The target is ribosomal RNA large subunit methyltransferase E from Archaea, possibly a single domain of it. Its binding site consists mostly of loops bearing basic, polar and aromatic side chains.

Target sequence: MNSDNSHRHKKDEHYKKAKRQGYRARSAYKLLEIQKKFNIFKRAFYILDIGSNPGSWLQVSIEIAEENLEKYNDNHYHRNEYKIMGVDLNHVSPIEGIKILKMDATSTEFKQEISSHFNDKLDLIISDASIKKSGNKFSDHVKQIQLCYKILDLALEFLKLNGNLVLKSFQGPDFQKLYKDFKKAFNYAKSFKPKASKKKSNELFLVGMKKK

Starting minibinder, 93 residues: MLEDIRIDAEQLVKLVEKFSDQIDPEIASELIKDIEIIKENLNKENLPKIFKILKKMLKIIKKEAKKNNTQVVKDILYIILMMMDDVKEMMEE

This is the structural model for those sequences.
Amino acid sequence: MNSDNSHRHKKDEHYKKAKRQGYRARSAYKLLEIQKKFNIFKRAFYILDIGSNPGSWLQVSIEIAEENLEKYNDNHYHRNEYKIMGVDLNHVSPIEGIKILKMDATSTEFKQEISSHFNDKLDLIISDASIKKSGNKFSDHVKQIQLCYKILDLALEFLKLNGNLVLKSFQGPDFQKLYKDFKKAFNYAKSFKPKASKKKSNELFLVGMKKK
Amino acid sequence: MLEDIRIDAEQLVKLVEKFSDQIDPEIASELIKDIEIIKENLNKENLPKIFKILKKMLKIIKKEAKKNNTQVVKDILYIILMMMDDVKEMMEE
């Protein structure tokens, strides 16, 4: 993902569409596909984006949260505001009105930042986070699965009842065990490969709806 | 979709039962009764009836929220609102 050829990336049809609409990256369309299929942003106002660099999922999140303020105009559930936080190990160019942190999302310090910023349980957690590839496929898969479990644990701690999680994962030896464990946490869980994903990538997303 | 409503109804029962000591007992009993009626009538012909029951439940839980705004009351309110959205969408198309 992070090692994409920039010339090929700029020629990608999804990249060109993202630039016309002002998104920072074509990965915005992966999230839009997930939203279209699963409606993960339904009544979502408190949103955490993990692996935010370069910020395209934050841009999508602002768009839909603004729409949600209008659509879900009742007087009870975050109806007068939204709160969005991004986190990444790498720098993310600022977006007005959004708190973005450069830090390890699996750290204890980050948990304190979540609590301080939201001061409530979250409606939605979305993660496009992946490990940096080392060239050793087995080791990389193990590290990626470990990252997925750490993000799942974070989600189980901070998501509200019936909250949603989108989690980037990859096909591989331990995927089915992760998926089985993931399904235990949600009333509805599916794996999904967006059309916007590169065809050769083993990338797919775990979509967990209605946390137990 | 009807399956989403069934899942939410089952979750509401579990939530009310698990945290019954944090809800007025009469309100808890009324909610459980209404949820069971929804579950027993879950089909497309009964959507208007289900929506009416959800509106009743919403009024009940809003009144409880004014007096006792615990996390469980907020969770119940949220689920009822989600169910009403789904039913309304199905009734419109």

Binder helix 1 initially meets target Leu161, Asn187 and Lys210, while helix 4 spans the target loops around Arg43, His76 and Leu161. All structures, and every gain, loss or lack of effect described here, are computed rather than measured. Each variant is made from, and compared with, the parent, the best design so far.

The first variant carries glycine in place of Asp4, phenylalanine in place of Leu81 and aspartate in place of Glu89, and predicted affinity decreases sharply. Originally, Leu81 rests against target Arg43 and Asp4 grazes target Lys210. The variant cannot be placed reliably on the target, so its contacts offer no explanation.

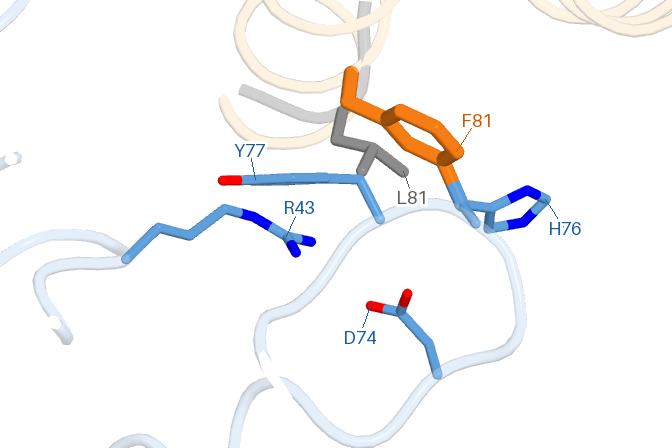
Phenylalanine in place of Leu81, with the old side chain gray, the new one orange, and target Arg43, His76 and Tyr77 blue. Dashes in these pictures mark polar contacts in a single prediction; only those that persist from model to model count as bonds in the text.

With leucine in place of Asn69 and aspartate in place of Met82, predicted binding is greatly improved. Leu69 gives a binder loop a new contact with target Tyr77. On helix 4, Asp82 trades methionine's contacts with target Lys42 for a salt bridge to target Arg43. Either nonpolar packing or charge pairing could account for the gain. This variant becomes the parent.

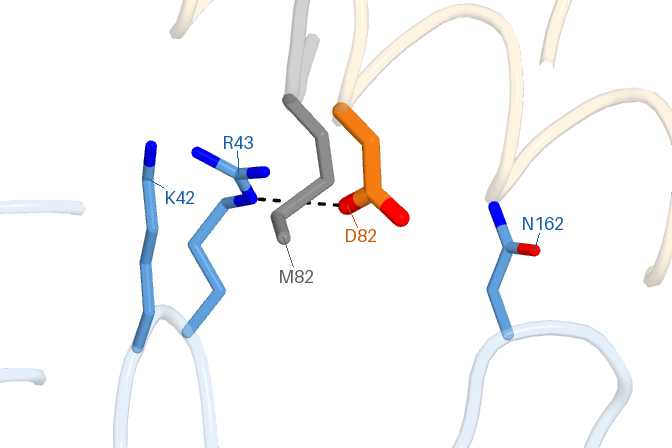
Aspartate in place of Met82, near target Lys42, Arg43 and Asn162.

Tyrosine in place of Leu15, valine in place of Ile38 and valine in place of Ile79 together come out ahead in the prediction. Tyr15 keeps the helix 1 contact with target Leu161, which Val79 now also meets, while Val38 lies off the interface. Binder Gln11 gains hydrogen bonds to target Asn162 and Asn187, suggesting that helix 1 sits better. All three changes are carried forward.

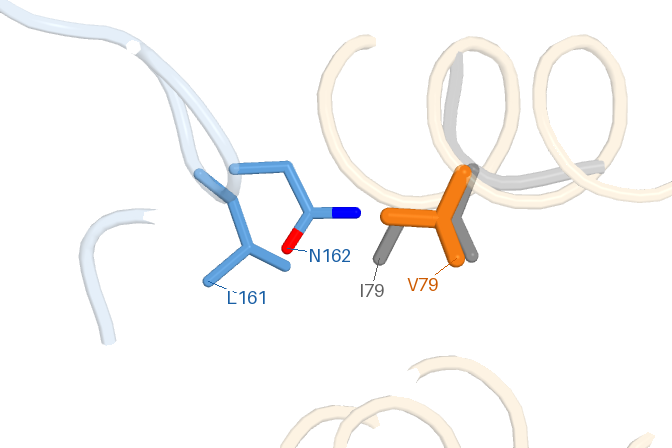
Valine in place of Ile79, beside target Leu161 and Asn162.

Aspartate in place of Lys62 with arginine in place of Gln71 is predicted to be neutral. Arg71 forms a salt bridge with target Asp120 but approaches the like-charged target Arg79, and position 62 on helix 3 loosens its contact with target His76. These effects may cancel, and the parent is retained.

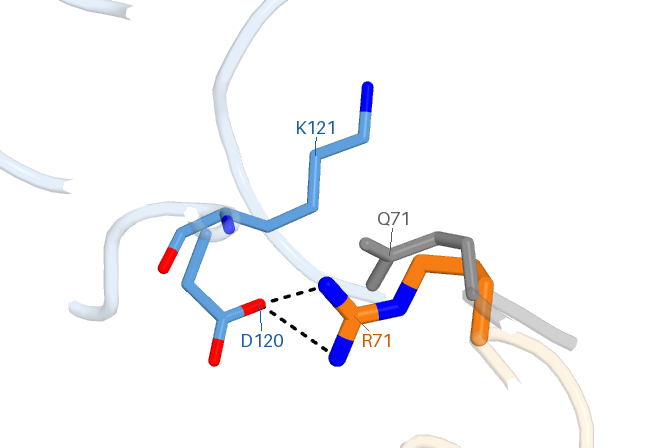
Arginine in place of Gln71, with target Asp120 and Lys121.

For valine in place of both Ile7 and Tyr78, the predicted effect is negative. Val7 still meets target Asn187. Val78 touches target Lys160 but gives up tyrosine's packing against target Tyr77 and His78 and its hydrogen bond to the latter. Losing that long, polar-tipped side chain is a plausible cause.

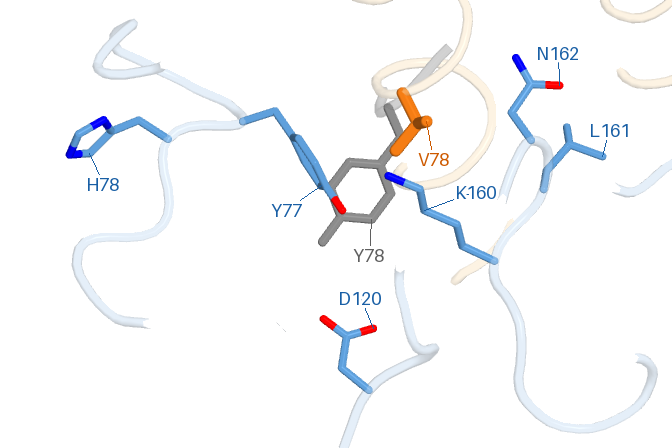
Valine in place of Tyr78, near target Tyr77, His78 and Lys160.

Tyrosine in place of both Leu58 and Gln71 reduces predicted binding. Tyr58 hydrogen-bonds to target His76, which leucine only brushed, and Tyr71 lies against target Asp120 as well as Lys121. These added contacts do not explain the decline.

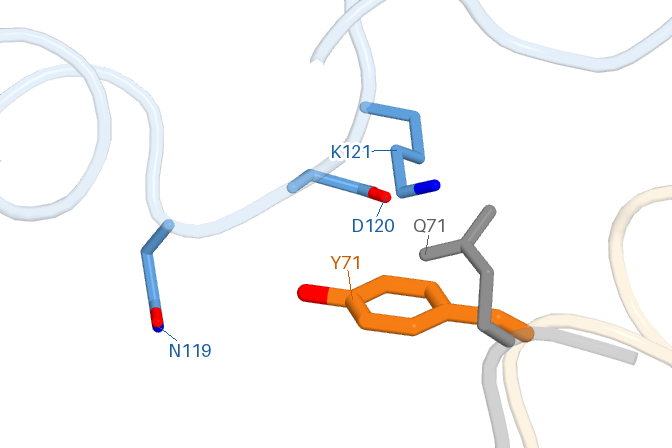
Tyrosine in place of Gln71, beside target Asp120 and Lys121.

A variant with aspartate in place of Gln71 and phenylalanine in place of Tyr78 comes out far behind in the prediction. Asp71 brings a negative charge close to target Asp120. Phe78, lacking the hydroxyl, loses the hydrogen bond to target His78 and shifts to target Arg79 and Lys160. Binder Asp85 and Asp86 each lose a salt bridge, so repulsion and lost polar contacts may both contribute.

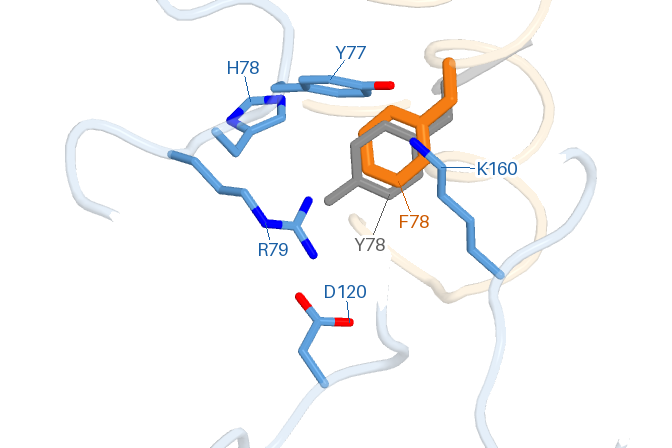
Phenylalanine in place of Tyr78, among target Tyr77, His78, Arg79 and Lys160.

Restoring leucine in place of Tyr15 and methionine in place of Asp82 is predicted to be strongly deleterious. Leu15 still contacts target Leu161, whereas Met82 lies against target Lys42 and Arg43 without a salt bridge. This supports a role for charge at position 82, although the two changes are not separated.

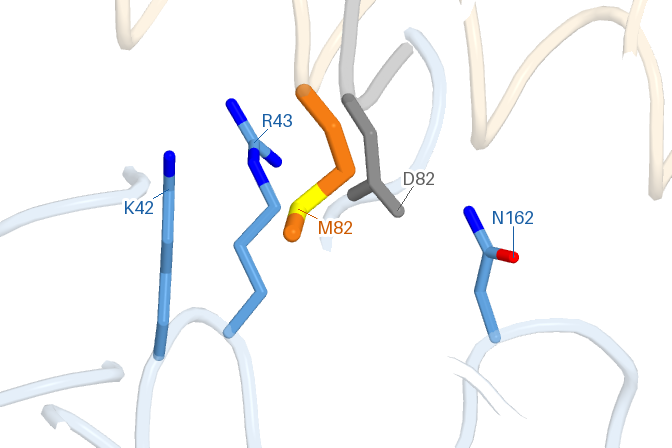
Methionine in place of Asp82, near target Lys42 and Arg43.

With lysine in place of Glu26, arginine in place of Gln71 and threonine in place of Asp86, predicted binding is essentially unchanged. Lys26 makes no lasting target contact. Arg71 again pairs with target Asp120, perhaps offsetting the loss of Asp86's salt bridges to target Lys42 and Arg43. The parent stays.

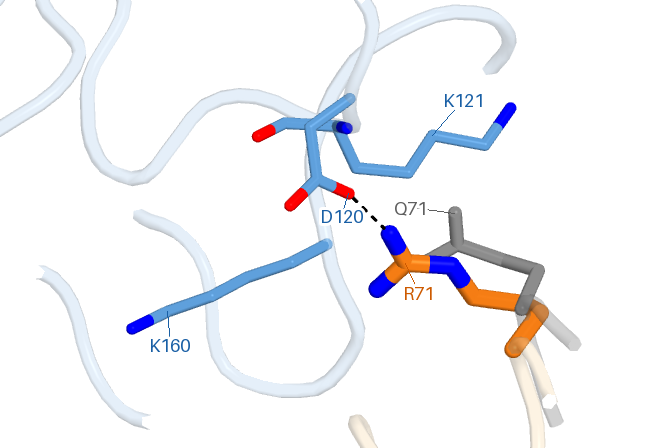
Arginine in place of Gln71, near target Asp120, Lys121 and Lys160.

Serine in place of Met1 and lysine in place of Asn43 have no appreciable predicted effect and are not kept. Both positions lie in binder loops that do not engage the target before or after.

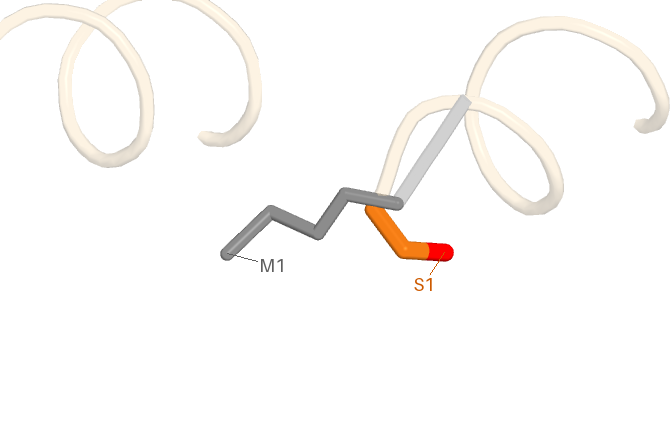
Serine in place of Met1, with no target residue close enough to draw.

Alanine in place of Ser20, leucine in place of Ile23 and threonine in place of Asp86 come out level in the prediction and are not adopted. Only position 86 contacts the target, exchanging two salt bridges for a hydrogen bond to target Lys42. Its charge therefore appears dispensable.

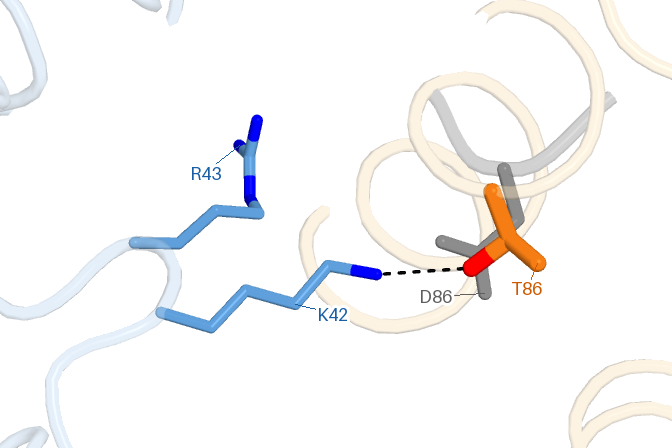
Threonine in place of Asp86, beside target Lys42 and Arg43.

With serine in place of Asp8, proline in place of Gln11 and glutamate in place of Asp75, predicted affinity decreases steeply. Ser8 holds target Lys210 by a hydrogen bond instead of a salt bridge. Pro11 loses the hydrogen bonds to target Asn162 and Asn187 and may distort helix 1. A new bond from Glu75 to the backbone of target Leu161 apparently cannot compensate.

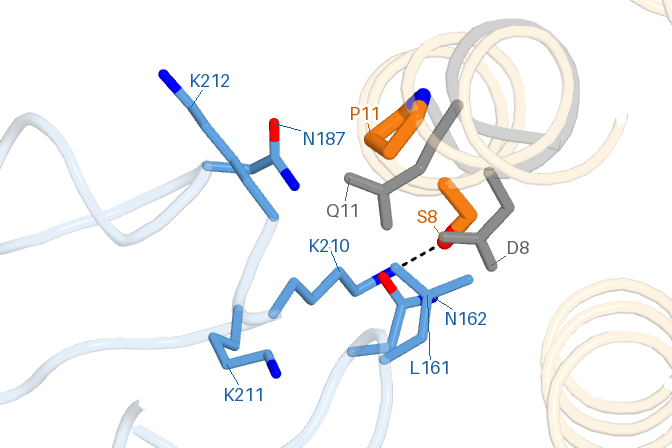
Proline in place of Gln11 and serine in place of Asp8, near target Asn162, Asn187 and Lys210.

Methionine in place of Tyr15 with glutamine in place of Leu81 has a large negative predicted effect. Met15 still meets target Leu161, while position 81 moves from target His76 to Tyr77, bonding to its backbone. Binder Gln11 loses both hydrogen bonds, suggesting a wider shift in how the binder sits.

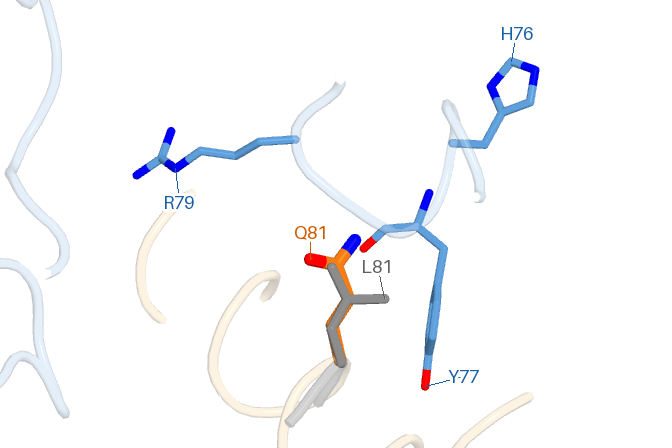
Glutamine in place of Leu81, with target His76, Tyr77 and Arg79.

Valine in place of Tyr15, threonine in place of Asp75 and valine in place of Asp85 leave predicted binding greatly reduced. Thr75 retains contact with target Leu161, but the short Val15 scarcely reaches it. Val85 cannot form aspartate's salt bridges to target Arg43 and Arg79, and binder Ile7 and Gln11 also lose contacts. Both helices probably fit less well.

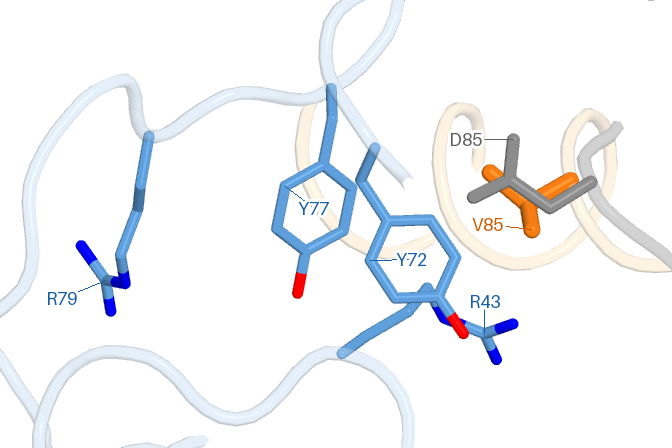
Valine in place of Asp85, near target Arg43, Tyr72 and Arg79.

Glutamate in place of Gln11 with phenylalanine in place of Leu77 comes out behind in the prediction. Glu11 touches target Asn187 but loses both hydrogen bonds, plausibly because it lacks glutamine's amide donor. Position 77 switches from target Tyr77 to His76, which binder Lys62 no longer contacts.

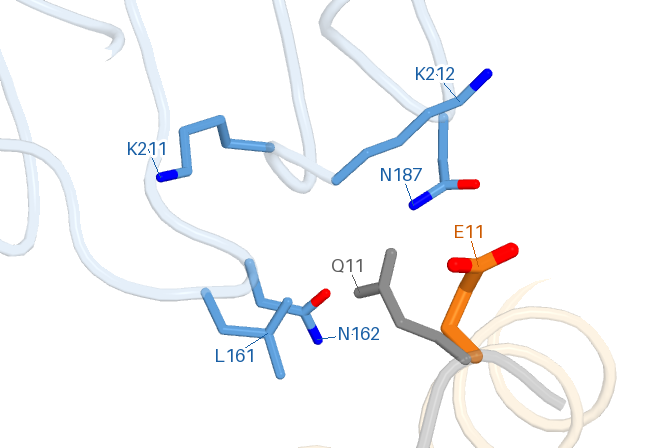
Glutamate in place of Gln11, beside target Leu161, Asn162 and Asn187.

The best design overall is the third variant, carrying Tyr15, Val38, Leu69, Val79 and Asp82. It comes out far ahead of the start in the prediction, with moderate confidence in its modelled interface.

Final sequence: MLEDIRIDAEQLVKYVEKFSDQIDPEIASELIKDIEIVKENLNKENLPKIFKILKKMLKIIKKEAKKNLTQVVKDILYVILDMMDDVKEMMEE

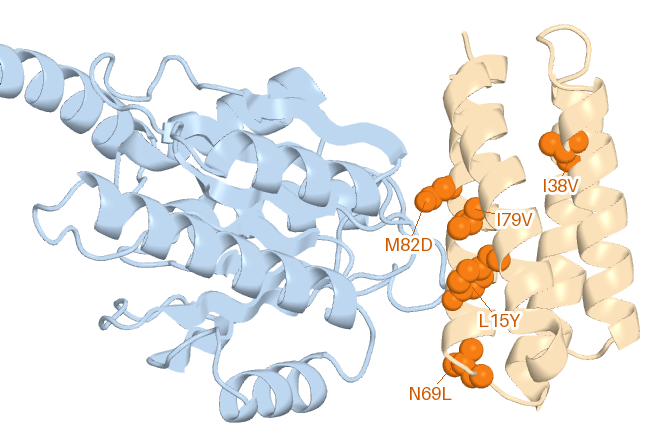
The final complex, with the target pale blue, the binder pale orange and side chains that differ from the start as orange spheres.

Because changes come in groups, individual preferences remain inferences. On helix 4, the predictions favor aspartates at 82 and 85 facing target Arg43, tyrosine at 78 bonding to target His78, and leucines at 77 and 81 against target Tyr77 and His76, joined by loop Leu69. On helix 1, they favor aspartate at 8 for target Lys210, glutamine at 11 for target Asn162 and Asn187, and tyrosine at 15, which shares target Leu161 with binder Val79. Arginine at 71 and threonine at 86 appear tolerated. The predictions disfavor variants that place an acid beside target Asp120, put proline in helix 1, remove the charge at 82 or 85, or replace binder Gln11, Tyr15, Tyr78 or Leu81.